The target is the FZ domain of mouse Frizzled-6, a Wnt receptor. The site is a mostly helical surface with adjoining loops, and the binder is an antibody Fv.

Target sequence: HSLFTCEPITVPRCMKMTYNMTFFPNLMGHYDQGIAAVEMGHFLHLANLECSPNIEMFLCQAFIPTCTEQIHVVLPCRKLCEKIVSDCKKLMDTFGIRWPEELECNRLPHCDDT

Starting Fv: VH: QVQLQESGPGLVKPSETLSLTCTVSGFSVSSTNWHWVRQAPGKGLEWLGVIYSNGDTQYNTPFTSRLTISVDTSKNQFSLKLSSVTAADTAVYYCARFFQSQDNHWGQGTLVTVSS VL: EIVLTQSPDFQSVTPKEKVTITCRASQSEPYVFHWYQQKPDQSPKLLIKHEDELQSGIPSRFSGSGSGTDFTLTINSLEAEDAATYYCQQNNLYTRTFGQGTKLEIK

Modelled complex:
């Protein structure tokens, strides 16, 4: 199958999103859902620690991005990222969880698009 | 606003299964994690376990062989089953939602007595 | 598995005095600590999260501190309404554990 073809989401944790199709590579450079799920798993501890309410949605949008007609990745918005990082900073420091460089909040689009 | 209400039999016979349901109002049961905590009369709090939003569970070590936590999305409920109960399982049982950034939400608690 | 041991188990206290409750973890590993208050016939109430972060609506006379294996809840000027049982709780990614509780009574 083609590198640019939409495929159904197979990662169980992300099957409840408002979208059901994804494509790869994602922003972190993962080539398939298997690799993305493993790498996303390092951050799902934050969801289990319950430090911020929307973290699972954020991680799915970043690691298992929606497939659109357009060829670009639709990213979670900056304000959401900032809230999660602020809410979870102590826990990330405590548990040695490093926020990915590719998801630094200042790299994400504003929540109220143009 | 989120409300949690425990329900189930107040009396369970030894060796049987204790079964409780927590009805969630004001929030989707599938959107977050849900906890069970109990407190024997005159004793302290004991965390039993959690069901995560993805359906995975984690149980406190003494209960791993007897405890099942599950979700029913059609009824917006989550539930607890504790098998092979004894008098030591007599307690007030609380369902709870923990928010690290906001106040926790607890049910009112329901007393379950294990007796012949 | 982490066991939390609180001290004291019970304390009778005069109003306006300073009260200190300690919680010791059986092992040093990554976790966060919370403190709960429970009055008779009520559900527990979160006072302090993450060792020292006071919850909204909780009086400033309550404070928390500690690191490693030793954690402390302090009530700087006890009020009559503070008569309750207090629990520490740890969260280590996988499980939550409560201490055995400390009951405070007013003399």
């Amino acid at each position: 199958h083609s590198l640019f073809t939409c495929e159904p989401i197979t990662v169980p944790r992300c099957m409840k999103m408002t979208y059901n199709m994804t494509f790869f590579p994602n922003l972190m450079g993962h080539y398939d859902q298997g690799i993305a799920a493993v790498e996303m798993g390092h951050f799902l501890h934050l969801a289990n620690l319950e430090c911020s309410p929307n973290i699972e949605m954020f991680l799915c949008q970043a690691f298992i991005p929606t497939c659109t007609e357009q060829i670009h990745v639709v990213l979670p918005c900056r304000k959401l990222c900032e809230k999660i990082v602020s809410d979870c900073k102590k826990l990330m420091d405590t548990f040695g969880i490093r926020w990915p460089e590719e998801l630094e909040c200042n790299r994400l689009p504003h929540c109220d698009d143009t | 606003q989120v409300q949690l209400q425990e329900s189930g039999p107040g009396l369970v016979k030894p060796s049987e299964t204790l079964s409780l349901t927590c009805t969630v109002s004001g929030f989707s049961v599938s959107s977050t994690n849900w906890h069970w905590v109990r407190q024997a009369p005159g004793k302290g709090l004991e965390w039993l376990g959690v069901i995560y939003s993805n359906g995975d569970t984690q149980y406190n070590t003494p209960f791993t062989s007897r405890l099942t936590i599950s979700v029913d999305t059609s009824k917006n409920q989550f539930s607890l089953k504790l098998s092979s109960v004894t008098a030591a399982d007599t307690a007030v049982y609380y369902c709870a939602r923990f928010f690290q950034s906001q106040d926790n939400h607890w049910g009112q608690g329901t007393l379950v007595t294990v007796s012949s | 598995e982490i066991v939390l041991t609180q001290s004291p188990d019970f304390q009778s206290v005069t109003p306006k005095e300073k009260v200190t409750i300690t919680c010791r973890a059986s092992q040093s590993e990554p976790y966060v600590f919370h403190w709960y208050q429970q009055k008779p016939d009520q559900s527990p109430k979160l006072l302090i999260k993450h060792e020292d972060e006071l919850q909204s609506g909780i009086p400033s006379r309550f404070s928390g501190s500690g690191s490693g294996t030793d954690f402390t809840l302090t009530i700087n000027s006890l009020e009559a309404e503070d008569a309750a049982t207090y629990y520490c709780q740890q969260n280590n990614l996988y499980t939550r554990t409560f201490g055995q509780g400390t009951k405070l009574e007013i003399k």

Numbering runs sequentially along each chain, not by an antibody scheme. Structures and outcomes alike are computed, not measured, with each effect read from a comparison of modelled interfaces.

At the start, the heavy chain faces target Arg13, Asn48, Glu50 and Glu56. The light chain covers a largely hydrophobic patch of target His45, Leu49, Leu91, Thr94 and Phe95, and forms salt bridges to Lys90 and Glu50. Each design modifies the incumbent, the best Fv so far.

Design 1 swaps heavy N33F and S53T, and predicted affinity is about unchanged. In CDR-H1, Phe33 gives up a hydrogen bond to target Glu50 but spreads over Ala47 and Asn48. In CDR-H2, Thr53 keeps the hydrogen bond to target Glu56 and adds packing. These gains and losses may cancel, and the start remains the incumbent.

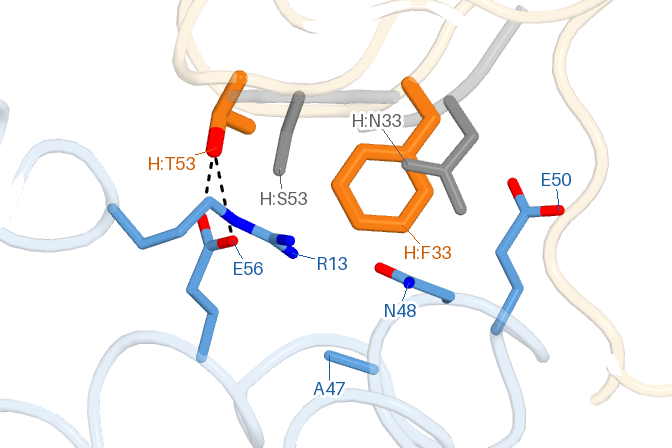
Heavy N33F and S53T, with old side chains gray, new ones orange, and target Arg13, Ala47, Asn48, Glu50 and Glu56 blue. In every panel, a dashed line is a polar contact in that particular model; the discussion ignores those that don't recur across predictions.

Design 2, light P30I and E51V, scores about level with the incumbent. Light position 30 leaves target Thr94 and Phe95, and light Val51 cannot keep the salt bridge to target Lys90. New hydrogen bonds from heavy Asn54 to target Lys16 and Glu56 may compensate. Neither swap is kept.

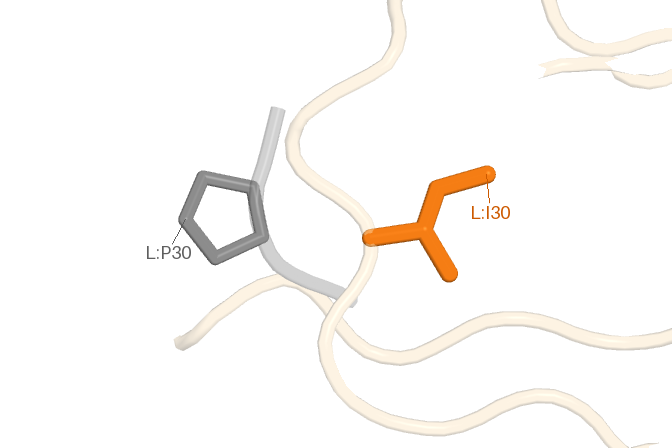
Light P30I, with the old binder laid onto the new pose and no target residue close enough to draw.

Design 3 combines heavy H35R, S53M and N54E, and predicted affinity falls sharply. No reliable placement emerges, so new contacts cannot be read. Methionine cannot replace the serine hydroxyl that bonds to target Glu56, and arginine may be too large where heavy His35 grazes target Glu50. All are discarded.

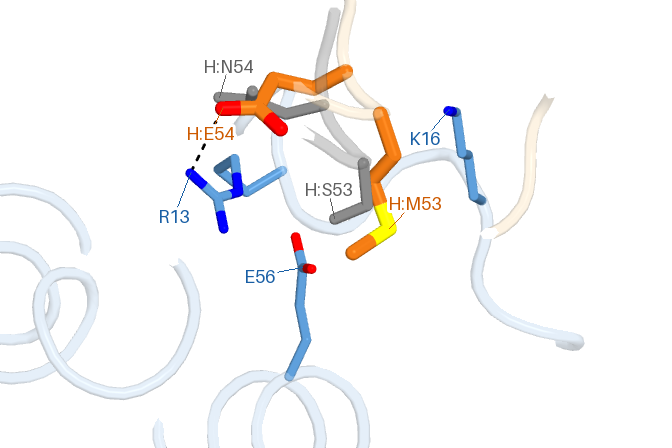
Heavy N54E and S53M with target Arg13, Lys16 and Glu56.

Design 4 pairs heavy H35R with light L93N, and predicted binding is far weaker, again without a trustworthy pose. Light Leu93, in CDR-L3, had rested on target His45, Leu49 and Phe95, a patch that probably suits polar asparagine poorly. The recurring H35R is equally suspect, and the incumbent stands.

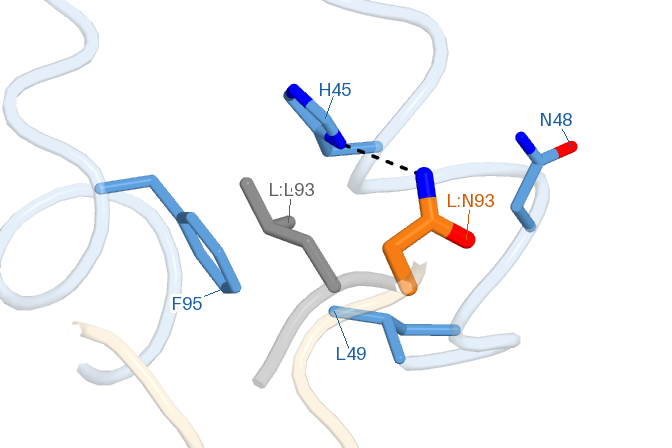
Light L93N with target His45, Asn48, Leu49 and Phe95.

Design 5, light N92V and L93V, is predicted to impair binding severely. The pose is uncertain here too. Light Asn92 had only brushed target Phe95, so the likelier cause is that valine at light 93 lacks leucine's reach into the patch. Both swaps are dropped.

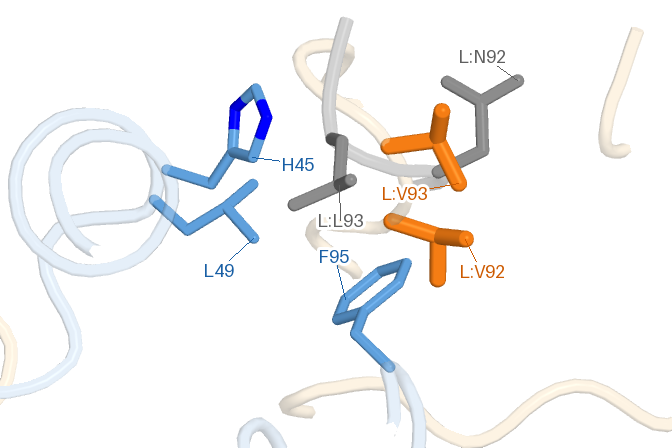
Light L93V and N92V with target His45, Leu49 and Phe95.

Design 6 makes heavy N33F, N54D and F99Y, and predicted affinity rises. Heavy Asp54 adds a salt bridge to target Arg13, where asparagine only packed, and reaches Pro12. In CDR-H3, Tyr99 meets target Pro53, while heavy Phe33 covers target Ala47, Asn48, Glu50 and Glu56. Charge pairing plausibly helps, though no swap is isolated. This becomes the incumbent.

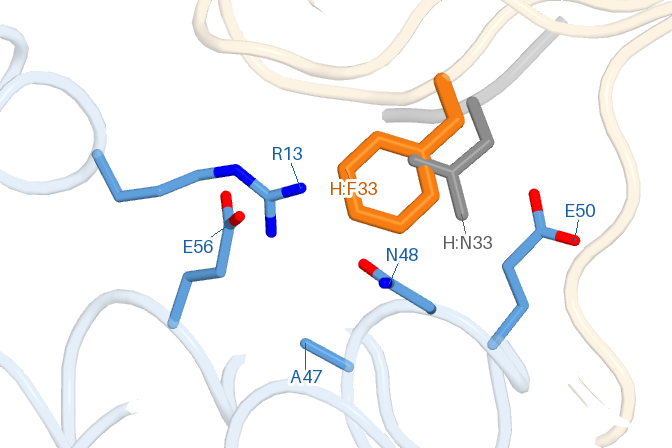
Heavy N33F with target Arg13, Ala47, Asn48, Glu50 and Glu56.

Design 7, light D52Q and L93Y, scores far below the incumbent and is set aside. Neutral Gln52 in CDR-L2 loses the salt bridge that aspartate makes to target Lys90 in the incumbent. Light Tyr93 touches the same patch as leucine, but its bulk or hydroxyl may shift the Fv, since heavy Tyr52 comes off target Arg13 and Asn48.

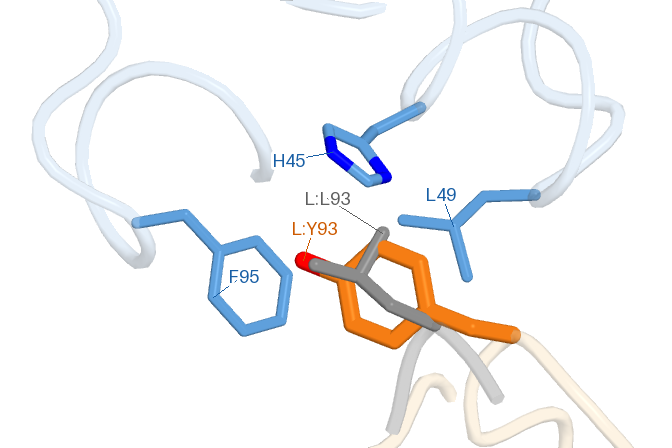
Light L93Y with target His45, Leu49 and Phe95.

Design 8 swaps heavy S53T and F98L and light N91E, and predicted binding is stronger. Heavy Thr53 keeps its bond to target Glu56, adds packing there and gains a backbone hydrogen bond to Lys16. Light Glu91 settles against target Leu49, while heavy Leu98 stays marginal. All three carry forward. The light Asp52 salt bridge disappears here too, suggesting that tyrosine was the larger problem in design 7.

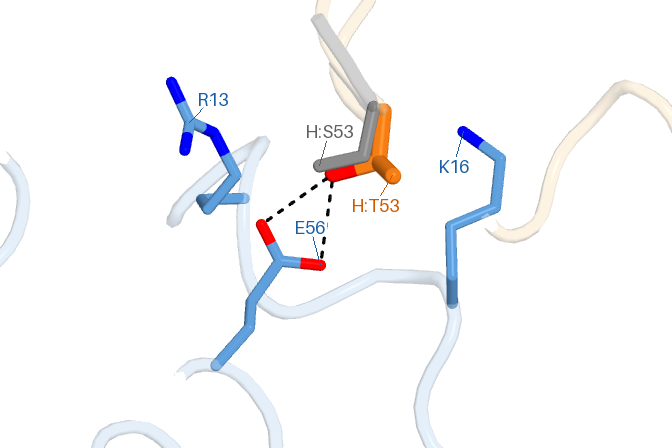
Heavy S53T with target Arg13, Lys16 and Glu56.

Design 9 has heavy Q100L, Q102E and N104Q with light Y31M, and predicted affinity rises slightly. Heavy Leu100 forms a backbone-to-backbone hydrogen bond with target Glu50, and heavy Glu102 newly reaches target Pro53. The other swaps make little or no contact, so a better-seated CDR-H3 may explain the small gain. This is the new incumbent.

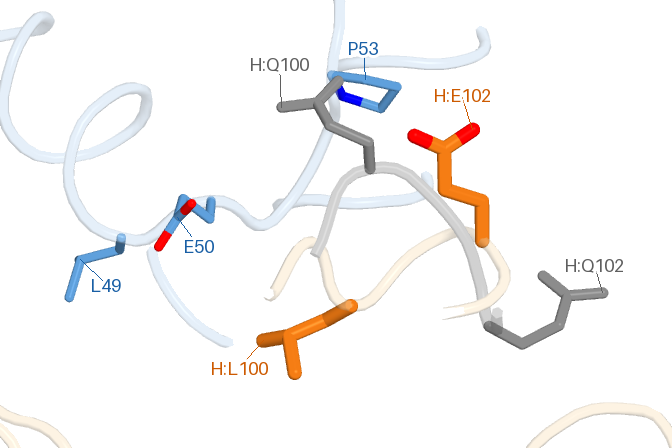
Heavy Q100L and Q102E with target Leu49, Glu50 and Pro53, the old binder laid onto the new pose.

Design 10, heavy T53K and Y99F with light Y94L, is predicted to impair binding. Heavy Lys53 trades threonine's close fit on target Glu56 for a salt bridge, and its neighbours lose packing on target Pro12 and Arg13. Light Leu94 loses touch with target His45. Heavy Phe99 keeps tyrosine's contacts, making the other swaps likelier causes. None is retained.

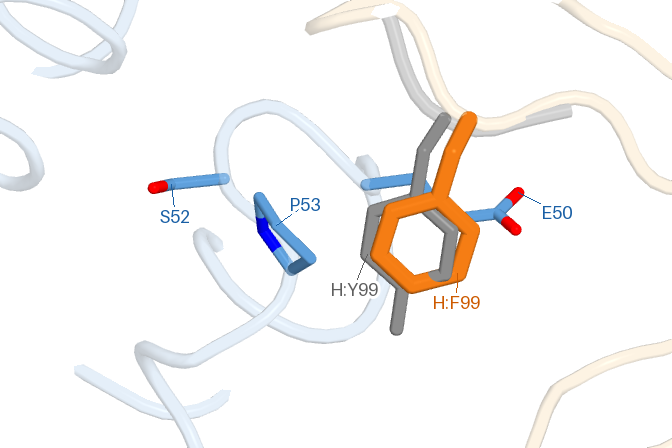
Heavy Y99F with target Glu50, Ser52 and Pro53.

Design 11 swaps light N92L and L93M, and predicted affinity holds about steady. Methionine lies on target His45 and Phe95 as leucine does, consistent with a flexible hydrophobic chain being an adequate substitute. Light position 92 remains peripheral. The incumbent stays.

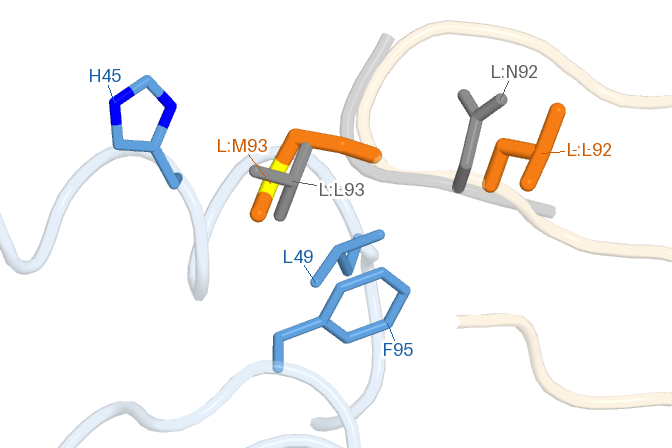
Light L93M and N92L with target His45, Leu49 and Phe95.

Design 12 combines heavy Y99N with light Q55L, E91T and N92T, and scores about even with the incumbent. Heavy Asn99 exchanges packing on target Ser52 and Pro53 for a hydrogen bond to Glu50. Light Thr91 eases off target Leu49, while the other light swaps make little or no contact. New heavy-chain contacts with target Arg13 may offset the losses. Nothing carries forward.

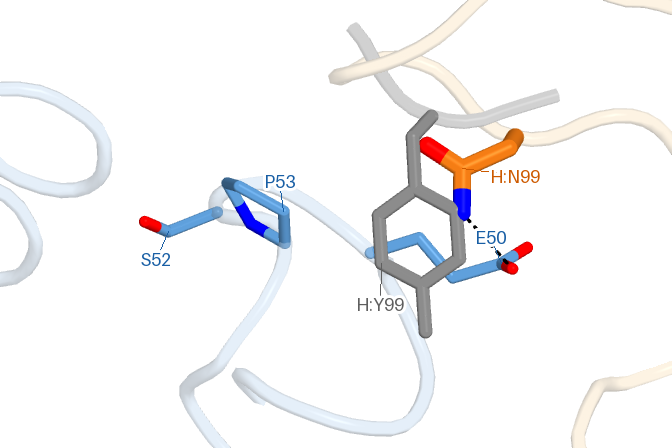
Heavy Y99N with target Glu50, Ser52 and Pro53.

Design 13 makes heavy D54W and light P30V, and predicted binding is weaker. Tryptophan still covers target Pro12 and Arg13 but forfeits the salt bridge, and neighbouring heavy Tyr52 and Thr53 lose packing. Light Val30 adds contact with target Thr94, so the cost probably lies in CDR-H2. Both swaps are dropped.

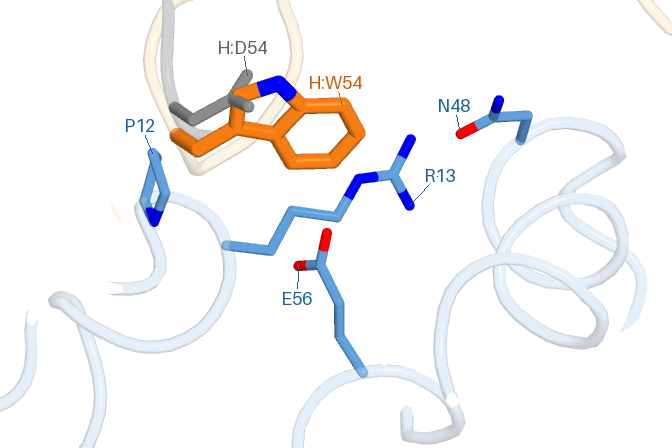
Heavy D54W with target Pro12, Arg13, Asn48 and Glu56.

Design 14, heavy Y52Q with light H50M and Y94S, leaves predicted binding much the same. Heavy Gln52 replaces packing on target Arg13 and Asn48 with hydrogen bonds, and light Met50 stays on target Lys90 and Leu91, adding a backbone bond to Lys90. Light Ser94 lets go of target His45, and the heavy Asp54 salt bridge lapses, so these contacts appear replaceable. The incumbent holds.

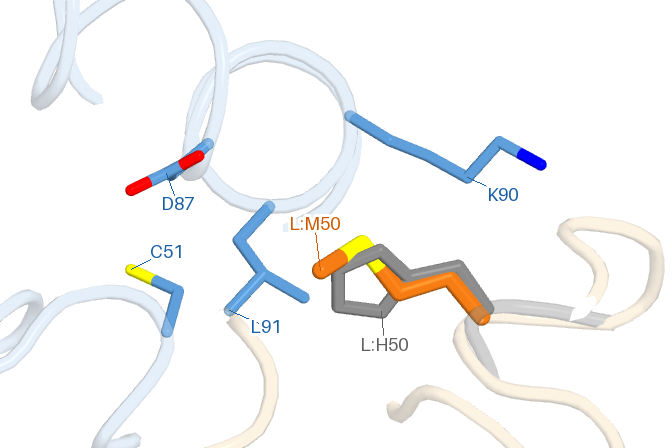
Light H50M with target Cys51, Asp87, Lys90 and Leu91.

Design 15, heavy Y99H and light N92T, is predicted to improve binding. Histidine preserves ring packing on target Glu50, Ser52 and Pro53 and adds hydrogen bonds to the backbone of Glu50 and Ser52. Light Thr92 only skims target Leu49 and Phe95, so histidine is the likelier contributor, though it is not tested alone. Both swaps enter the incumbent.

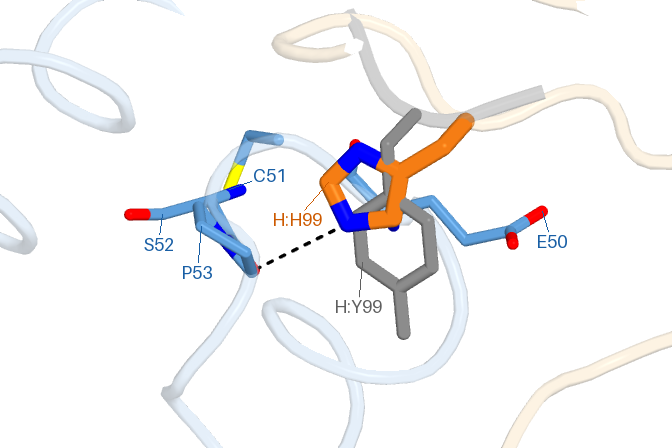
Heavy Y99H with target Glu50, Cys51, Ser52 and Pro53.

Design 16 swaps heavy F33Y and H99R and light L93F, and predicted affinity hardly moves. Heavy Tyr33 adds hydrogen bonds to target Arg13, Glu56 and the Ala47 backbone, and light Phe93 extends to target Leu49 and Ile97. Heavy Arg99 forms a salt bridge with target Glu50, but CDR-H3 loses its bonds to the backbone of target Glu50 through Ser52, perhaps cancelling the gains. The swaps are not kept.

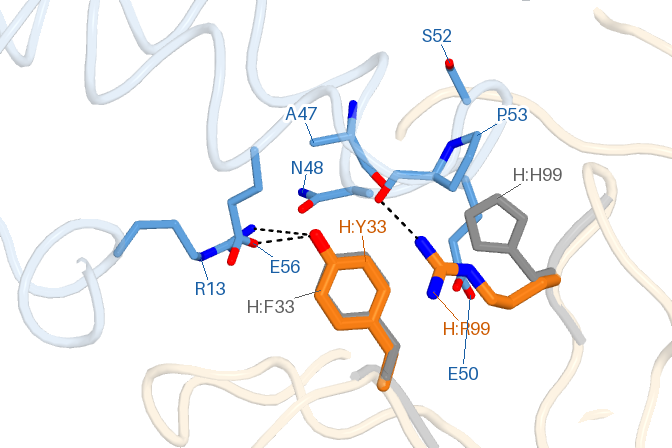
Heavy F33Y and H99R with target Arg13, Ala47, Asn48, Glu50, Ser52, Pro53 and Glu56.

Design 15 is the best overall, with a confidently modelled interface and far stronger predicted binding than the start. It carries heavy N33F, S53T, N54D, F98L, F99H, Q100L, Q102E and N104Q, and light Y31M, N91E and N92T.

Final Fv: VH: QVQLQESGPGLVKPSETLSLTCTVSGFSVSSTFWHWVRQAPGKGLEWLGVIYTDGDTQYNTPFTSRLTISVDTSKNQFSLKLSSVTAADTAVYYCARLHLSEDQHWGQGTLVTVSS VL: EIVLTQSPDFQSVTPKEKVTITCRASQSEPMVFHWYQQKPDQSPKLLIKHEDELQSGIPSRFSGSGSGTDFTLTINSLEAEDAATYYCQQETLYTRTFGQGTKLEIK

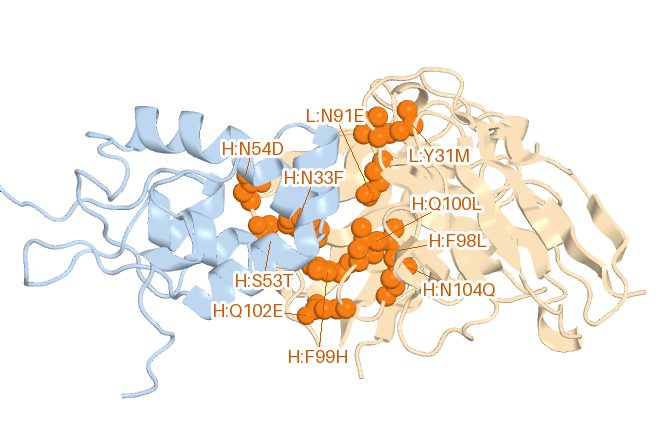
The whole final complex, target pale blue and binder pale orange, with side chains that differ from the start as orange spheres.

The predictions favor a heavy chain that combines packing with well-placed polar groups, although grouped swaps make each preference an inference. That means an aromatic ring at heavy 33 over target Ala47, Asn48 and Glu50, threonine at heavy 53 against target Glu56, and aspartate at heavy 54 beside target Arg13. At heavy 99 they favor histidine, which lies along target Glu50 to Pro53 and, with heavy 100 and 101, hydrogen bonds to that loop's backbone.

On the light chain, they favor leucine at 93 against target His45 and Phe95, with methionine or phenylalanine tolerated, while light 30, 32, 50 and 51 cover the target helix from Lys90 to Phe95. The choices to avoid are those seen only in designs with weaker predicted binding, chiefly asparagine, valine or tyrosine at light 93, arginine at heavy 35, and long or bulky side chains at heavy 53 and 54, even when they offer a complementary charge.